Side-chain chemistry at an antibody interface with RsfS

This site on the ribosomal silencing factor RsfS, from Actinomycetota, posed a problem of mixed chemistry. Aromatic and aliphatic side chains lay among charged ones, many of them acidic, so a binder had to cover greasy surface without stranding charges away from water.

Target sequence: MNNQGKSPDLKSLEQRVRPSNPGGEPDPAVIHDRVRRAATIAVDLKADEVKILDMRELVTYTDYLLLCTGRNSRLTKRIAEDIGFKLKEEAGLLPRGTEGTSDGDWILLDFLDFVVHIFTPEAREFYRLDTLWKQAPVEVVS

Starting antibody Fv: VH: QVQLVQSGAEVKKPGASVKVSCKAFGYTFTDYAIHWVRQAPGQGLEWVGWIDPKGGYKRYAQKFQGRVTMTRDTSISTAYMELSRLRSDDTAVYYCARGGEEVPQAMASWGQGTMVTVSS VL: DIQMTQSPSSVSASVGDRVTIACQASQYTISIFNWYQQRPGKAPQLLIYAANRLQSGVPSRFSGSGSGTDFTLTINSLQPEDFATYYCQQFSVPSLTFGGGTKLEIK

Here is the predicted structure of the unmutated complex.
């Protein structure tokens, strides 16, 4: 966790950095389909305020953010588990990283090409990621 | 004219607790997060945690979990940070700071600081 | 926790110089980077928030850039009042982390 000495190349930060893939880089349409699938999994579990933010013109390290809200920490954990399980089963996708607290207020699943943020209502309002990236095109999923 | 005014310096013995206050002026207290940051003499800045005064939602840096409590009293626009089981390495200036309007994670306005000295 | 590597730890420069200070996070995250100035004996003051947004009242000679894990603060045309220590700060759920600081000394 407290790992000193890793110095990413600046070129690497300005370009998308992804793990090697024997079949090459994913098709942009496949990436969008994946994040939409994650969004519909969240909606099926009764998540609120499910939004896909298109980051492709704003940052270089990911294409999309998925923001969603589960009404309590039990639901946020369930949404994270189901997204992780179903994307693995359906597409062989595993997150590069998972972050959050044992409380489940805010859970992050980093799939490289898109990042999933799952909040409780209080955390969603407190952290205000929607406002930070208000310039991103938004797709609301319901 | 946002202003944060903190309580005065404290001298404590190891094992004691300290409670620092931060009174807000010039804005609607419940609309903005309050951060707590400390700085040991001659050292850098260290985030302690933050609180949303509206509902009391809060988060602490892992290092302080179990020893810090952040509270507020909205009727007097005041935030509090209490640190228990003090050690000599808790000697620091403790700042409160108001979160930014667009980016609550940025610390836009700072109090004057409260020196807490822990010595045997 | 995310660790912040801030460099250089100190720098001496002349009035009018261009100075660049860098921060690197130890891991990729969705994060917010902010920059602060602290003059001796004073509370810190916000300079730059969200990587490149200038705080109100901050002179335009200050600018920020970067994304991902690498961020920079640039001071164009250094002035005598810029003698201070500069800190970067990252937010990564659930906490905030400051860099170690860069002390800027004016020759």
């Amino acid at each position: 966790m407290n790992n000193q000495g890793k110095s990413p190349d600046l070129k690497s930060l300005e370009q998308r950095v992804r793990p090697s893939n024997p079949g090459g880089e994913p098709d942009p349409a496949v990436i969008h389909d994946r994040v939409r699938r994650a969004a519909t999994i969240a909606v099926d579990l009764k998540a609120d305020e499910v939004k896909i933010l298109d980051m492709r013109e704003l940052v270089t390290y990911t294409d999309y953010l998925l923001l969603c809200t589960g009404r309590n920490s039990r639901l946020t954990k369930r949404i994270a588990e189901d997204i992780g399980f179903k994307l693995k089963e359906e597409a062989g996708l595993l997150p590069r990283g998972t972050e959050g607290t044992s409380d489940g207020d805010w859970i992050l699943l980093d799939f490289l090409d898109f990042v999933v943020h799952i909040f409780t209502p209080e955390a969603r309002e407190f952290y205000r990621l929607d406002t930070l990236w208000k310039q991103a095109p938004v797709e609301v999923v319901s | 004219q946002v202003q944060l005014v903190q309580s005065g310096a404290e001298v404590k013995k190891p094992g004691a607790s300290v409670k620092v206050s931060c009174k807000a002026f010039g804005y609607t207290f419940t609309d903005y997060a309050i951060h707590w940051v400390r700085q040991a003499p001659g050292q850098g800045l260290e985030w302690v945690g933050w609180i949303d005064p509206k509902g009391g939602y809060k988060r602490y840096a892992q290092k302080f979990q179990g020893r810090v409590t952040m509270t507020r009293d909205t009727s007097i626009s005041t935030a509090y940070m209490e640190l228990s089981r003090l050690r000599s390495d808790d000697t620091a200036v403790y700042y409160c700071a108001r979160g930014g309007e667009e980016v609550p994670q940025a610390m836009a306005s700072w109090g004057q600081g409260t020196m807490v000295t822990v010595s045997s | 926790d995310i660790q912040m590597t801030q460099s250089p730890s100190s720098v001496s420069a002349s009035v009018g110089d261009r100075v660049t200070i860098a921060c690197q996070a130890s891991q990729y995250t969705i994060s917010i980077f902010n920059w602060y100035q602290q003059r001796p004996g004073k509370a810190p003051q916000l300079l730059i928030y969200a990587a490149n947004r200038l705080q109100s009242g901050v002179p335009s000679r200050f600018s920020g850039s970067g994304s991902g894990t690498d961020f920079t603060l640039t001071i164009n045309s250094l002035q005598p009042e810029d003698f201070a220590t500069y800190y970067c700060q990252q937010f990564s759920v659930p906490s905030l982390t400051f860099g170690g600081g860069t002390k800027l000394e004016i020759k």

Every binding outcome here came from scoring predicted structures, and nothing was measured. Numbering runs sequentially along each chain, without an antibody numbering scheme. Binder residues are marked heavy or light, and all others belong to the target.

1. The first step combined heavy P104Y in CDR-H3 with light I30W and I32M in CDR-L1. Heavy P104 had rested on target R128, light I30 on Y61, L65 and V115, and light I32 on L132. One would expect this variant to bind more weakly than the start, which remained the running best. It could not be placed reliably on the target, so no contacts explained the loss.

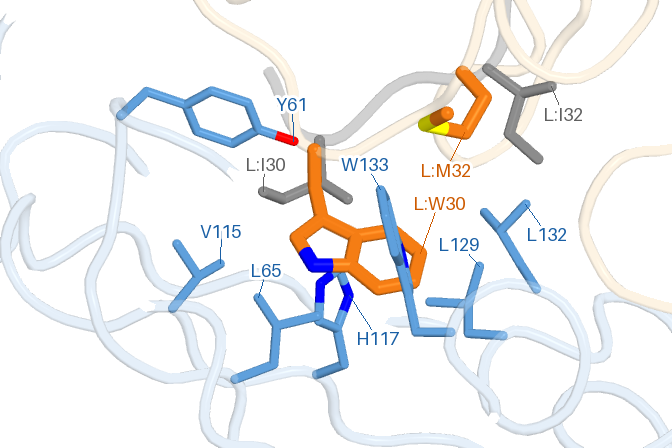
Light I30W and I32M overlaid on the earlier pose near target Y61, V115 and L132, with old side chains gray, new ones orange and target residues blue. Throughout, dashed lines are the polar contacts of just the one model drawn; the text goes by what most predictions agree on, which may be fewer bonds.

2. Heavy D52N in CDR-H2 came with heavy V103I in CDR-H3. The aspartate had lain against target F126, and the valine had grazed L132. Versus the running best, the pair was predicted to bind about equally well and was dropped. In a different pose, the asparagine still met F126 and the isoleucine reached T131. Packing on F126 apparently did not require a charge.

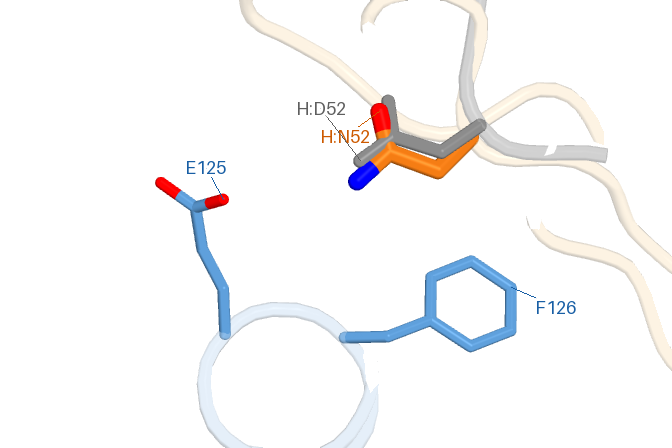
Heavy D52N beside target E125 and F126.

3. Heavy R59N replaced a CDR-H2 arginine that formed salt bridges with target D103 and D105. Predicted affinity stayed near parity, and arginine was retained. The asparagine hydrogen-bonded to Y127, while a shift brought light I30 onto L108 and light V93 onto G100. These contacts may have offset the lost charge pairs.

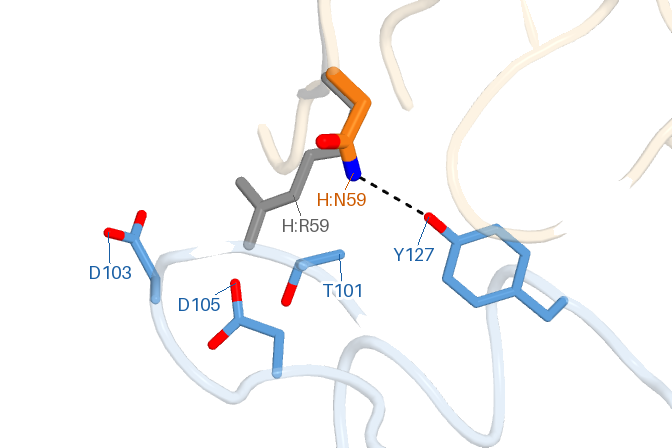
Heavy R59N with target D103, D105 and Y127.

4. Light T29R changed a CDR-L1 threonine that scarcely reached target E99. In a word, the prediction was better, and this became the running best. The arginine formed salt bridges with E99 and D110 and lay against Y61, L108 and D110. As the pose adjusted, light V93 gained Y127 and light P94 gained W106, while light I30 left Y61 and V115. A long, positive side chain probably suited acids that threonine was too short to engage.

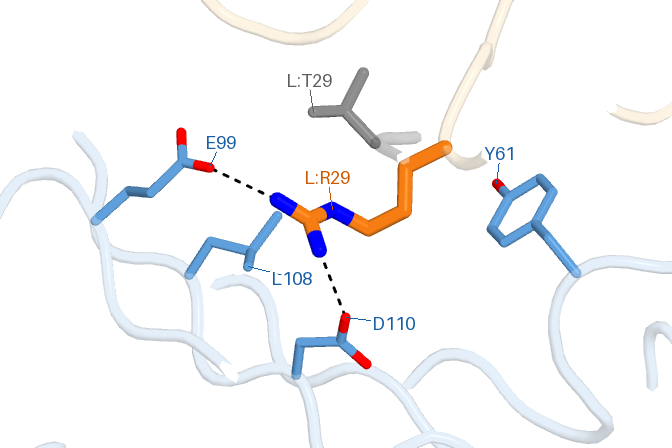
Light T29R among target Y61, E99, L108 and D110.

5. Light A50W enlarged a CDR-L2 residue in faint contact with target L132. One would expect this variant to bind about as tightly as the running best, and it was set aside. The indole covered L132 and W133, but the pose moved, heavy E101 lost its backbone hydrogen bond to R128, and heavy E102 lost its salt bridge with K134. New packing seemingly came at the price of polar contacts.

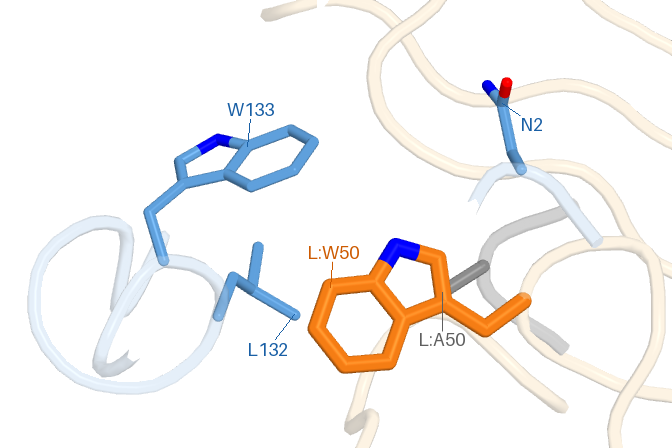
Light A50W near target L132 and W133.

6. Heavy D52E was paired with light V93G in CDR-L3. The aspartate had contacted target F126, and the valine W106 and Y127. Versus the running best, the pair was predicted to bind worse and was discarded. The glutamate kept F126, but the glycine only skimmed E99 and W106, and heavy K54 lost its salt bridge with E125 in the shifted pose. Removing valine's nonpolar bulk was a plausible cause, though neither change was tried alone.

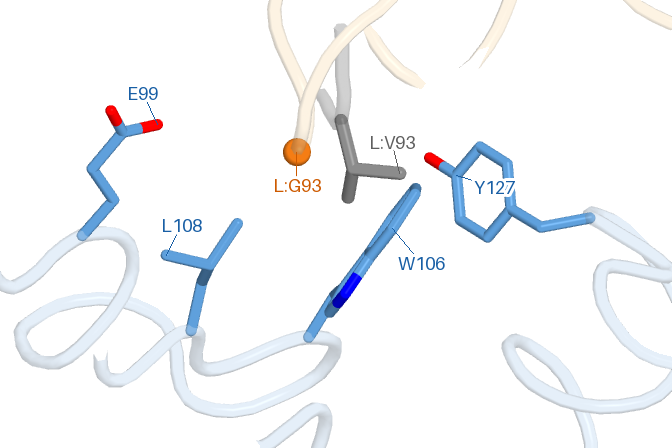
Light V93G with target E99, W106, L108 and Y127.

7. This step joined heavy I51Y, heavy V103Y and light Y28K. Heavy I51 and V103 had brushed target F126 and L132, respectively, while light Y28 in CDR-L1 lay against V17, R18, P19 and Y61 and hydrogen-bonded to D110. Computed affinity was roughly level, so the running best stood. The pose moved, with heavy Y51 still marginal, heavy Y103 settled on L132, and light K28 keeping only Y61. A gain on one chain may have masked a loss on the other.

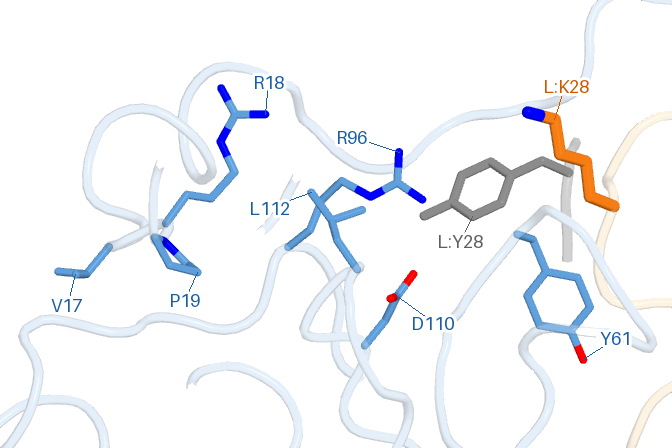
Light Y28K near target V17, R18, P19, Y61 and D110.

8. Light S31L in CDR-L1 accompanied light F91L in CDR-L3. The serine had lightly touched target Y61, L132 and W133, and the phenylalanine had leaned on Y127. The one-word forecast was better, and both changes were carried forward. Both leucines met W106, with light L31 also reaching H117. Light V93 traded Y127 for E99 and L108, and light P94 left W106. Aliphatic packing around that indole likely helped, although the credit belonged to the pair.

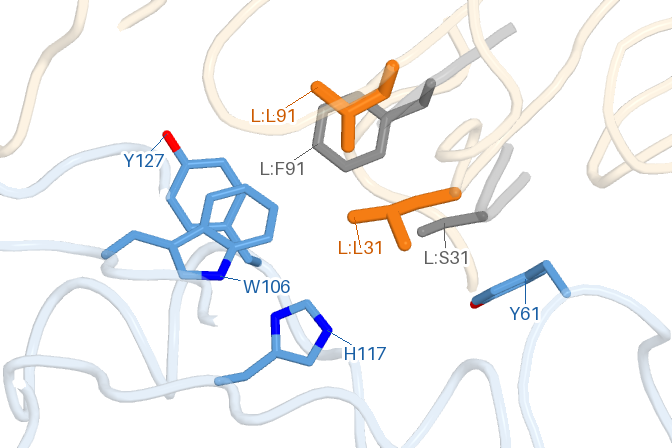
Light S31L and F91L with target Y61, W106, H117 and Y127.

9. Heavy W50Y altered a CDR-H2 ring that sat against target F126 and Y127. One would expect binding about as tight as that of the running best, which kept its tryptophan. The tyrosine held both contacts and hydrogen-bonded to Y127. Light L91 also gained Y127, while heavy Q105 lost its bond to that residue's backbone. Either aromatic side chain appeared adequate.

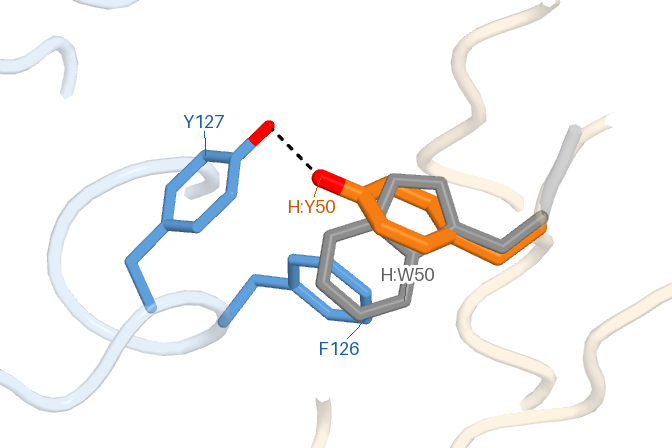
Heavy W50Y beside target F126 and Y127.

10. Light R29T, I32Y and L91F came together. The arginine had paired with target E99 and D110, the isoleucine had touched L132, and the leucine W106. Versus the running best, this variant was predicted to bind far worse and was rejected. The threonine found no lasting partner, light Y28 lost its bond to D110, and light V93 left E99 and L108. The tyrosine met L129 and L132, and the phenylalanine W106 and Y127, but this packing probably could not replace the salt bridges. The individual costs remained unresolved.

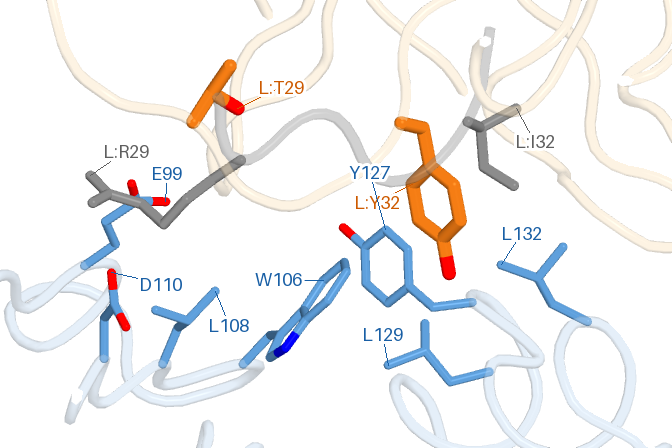
Light I32Y and R29T with target E99, D110, L129 and L132.

11. Heavy I34M changed a CDR-H1 residue with no persistent target contact. The prediction was approximate parity in affinity, and the change was left behind. Methionine likewise stayed off the target, although heavy E102 picked up T131. A conservative swap outside the contact surface presumably disturbed little.

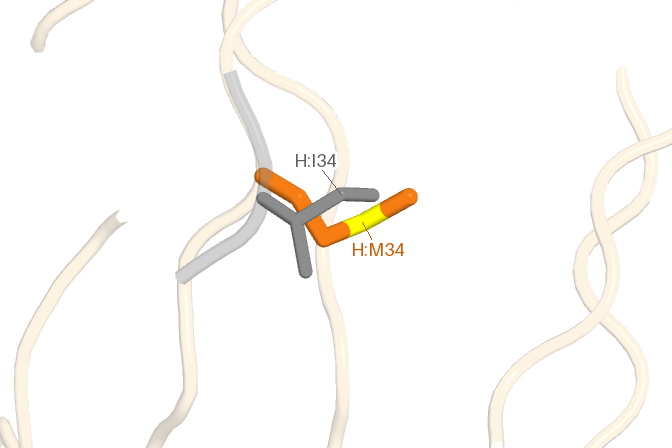
Heavy I34M, with no target residue near enough to be drawn.

12. Light I32L exchanged the isoleucine on target L132 for its isomer. In a word, the computed effect was neutral, so isoleucine stayed. Leucine also rested on L132, and heavy E102 again reached T131. This contact seemed indifferent to where the side chain branched.

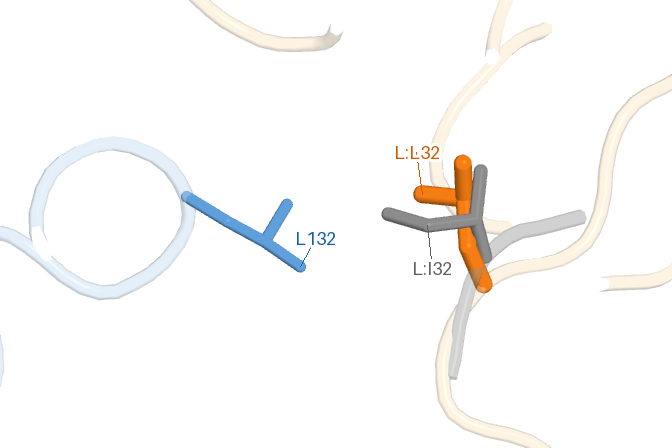
Light I32L beside target L132.

13. Heavy V103I, now alone, lengthened the valine that grazed target L132. One would expect this variant to bind about as tightly as the running best, and it was not adopted. Isoleucine made fuller contact with L132, but the small added surface apparently counted for little.

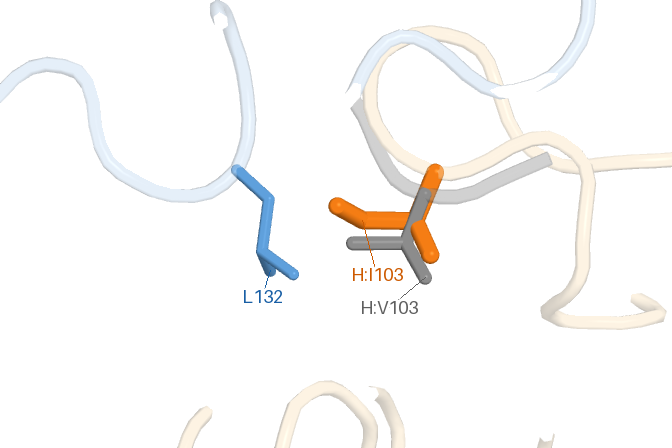
Heavy V103I beside target L132.

14. Heavy K54V, heavy E101R and light Y28K were combined. Heavy K54 had formed a salt bridge with target E125, and heavy E101 a backbone hydrogen bond to R128. Light Y28 had touched R18, P19 and Y61 and bonded to D110. Versus the running best, the variant was predicted to bind far worse and was dropped. No dependable pose emerged, leaving the cause open. Light Y28K had been tolerated in step 7, which cast some suspicion on the heavy changes, though the background differed.

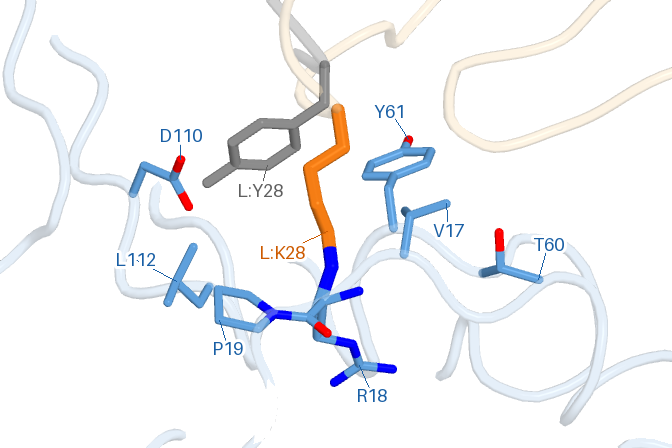
Light Y28K with target R18, P19, Y61 and D110.

15. Heavy P104M and Q105W in CDR-H3 came with light P94N in CDR-L3. Heavy P104 had rested on target R128, heavy Q105 had hydrogen-bonded to the Y127 backbone, and light P94 had no stable partner. The result was a predicted affinity gain and a new running best. Methionine lay across F126 and R128, tryptophan spanned Y127 and L132, and asparagine only brushed G100, D103 and D105. Elsewhere, light I30 gained Y61 and L108, while heavy Y57 left Y127 and light Y28 lost its bond to D110. Broader hydrophobic coverage was a likely explanation, but no change was isolated.

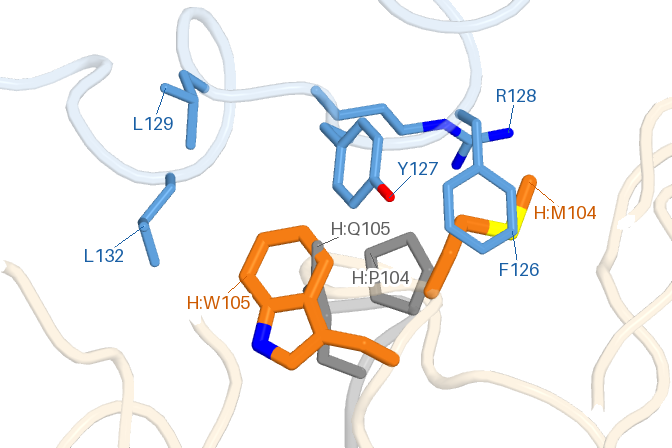
Heavy P104M and Q105W with target F126, Y127, R128 and L132.

16. Heavy E102F was paired with light I30N. The glutamate had formed a salt bridge with target K134, and the isoleucine had sat against Y61, L108 and D110. Summed up in a word, the prediction was worse, and neither change was kept. Phenylalanine met T131, while asparagine retained L108 and hydrogen-bonded to D110 but left Y61. Giving up a charge pair and putting an amide on a partly greasy patch could each have contributed.

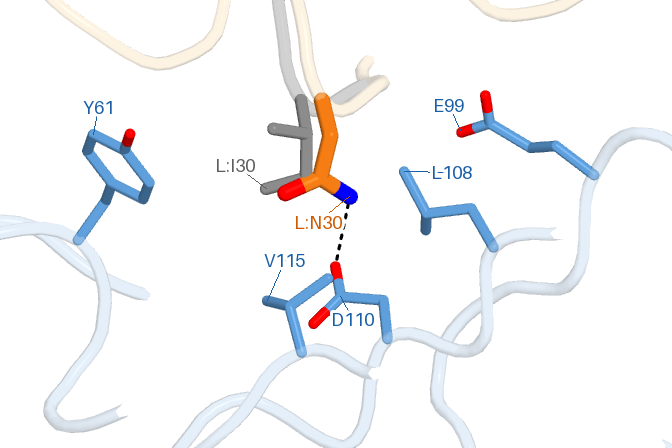
Light I30N among target Y61, L108 and D110.

17. Light I32V, N52H and L91F were made together. The isoleucine had skimmed target L129 and L132, the CDR-L2 asparagine had no regular contact, and the leucine had rested on W106 and Y127. One would expect this variant to bind far more weakly than the running best, which stood. Neither valine nor histidine engaged the target steadily, and phenylalanine kept leucine's partners. The pose shifted, however, and despite some gains, heavy D31 lost its backbone bond to R128, heavy E102 its salt bridge, and heavy W105 its contact with L132. The larger ring may have displaced the heavy chain's loops, though the other changes could not be excluded.

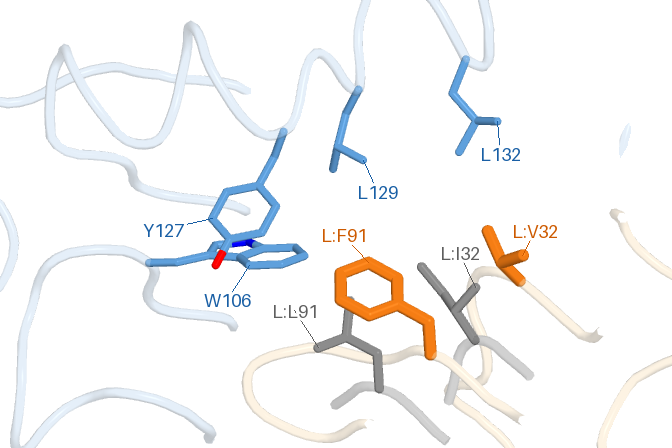
Light L91F and I32V with target W106, Y127, L129 and L132.

The best design overall came from step 15 and was predicted to bind far better than the start. It carried heavy P104M and Q105W, and light T29R, S31L, F91L and P94N.

Final sequence: VH: QVQLVQSGAEVKKPGASVKVSCKAFGYTFTDYAIHWVRQAPGQGLEWVGWIDPKGGYKRYAQKFQGRVTMTRDTSISTAYMELSRLRSDDTAVYYCARGGEEVMWAMASWGQGTMVTVSS VL: DIQMTQSPSSVSASVGDRVTIACQASQYRILIFNWYQQRPGKAPQLLIYAANRLQSGVPSRFSGSGSGTDFTLTINSLQPEDFATYYCQQLSVNSLTFGGGTKLEIK

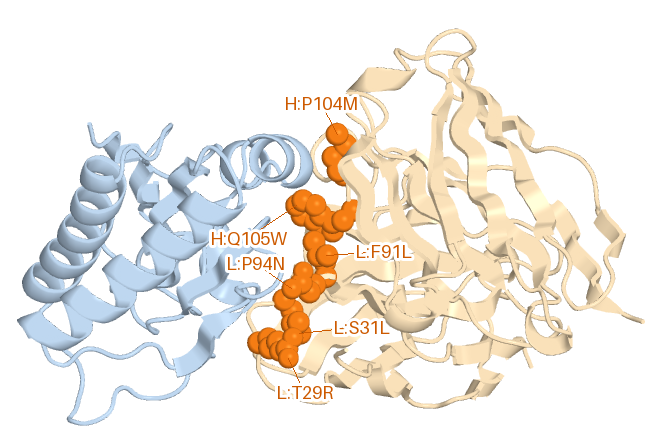
The whole final complex, with the target pale blue, the binder pale orange and side chains that differ from the start as orange spheres.

The predictions favored broad nonpolar coverage of target F126, Y127, L132 and W106. Heavy A33, W50 and Y57 surrounded F126, with tyrosine also acceptable at heavy 50, and heavy M104 and W105 extended the cover toward R128 and L132. On the light chain, the favored designs had aliphatic residues: I30 against target Y61 and L108, and L91 and V93 against target W106. Light L31 arrived in a favorable pair, though it was not among the final design's main contacts.

Around this core, the predictions favored complementary charge, most clearly light R29 facing target E99. Heavy K54, R59 and E102 supplied further salt bridges, although heavy R59 was replaceable by asparagine. Extra packing on target L132 from light 50 or heavy 103 brought no predicted benefit.

The predictions argued against combinations that restored phenylalanine at light 91, stripped the nonpolar side chain from light 30 or 93, or removed the charge at light 29, heavy 54 or heavy 102. They also disfavored the set that placed large rings at light 30 and heavy 104. Each of these warnings rested on changes made in groups, so none established the cost of a single residue.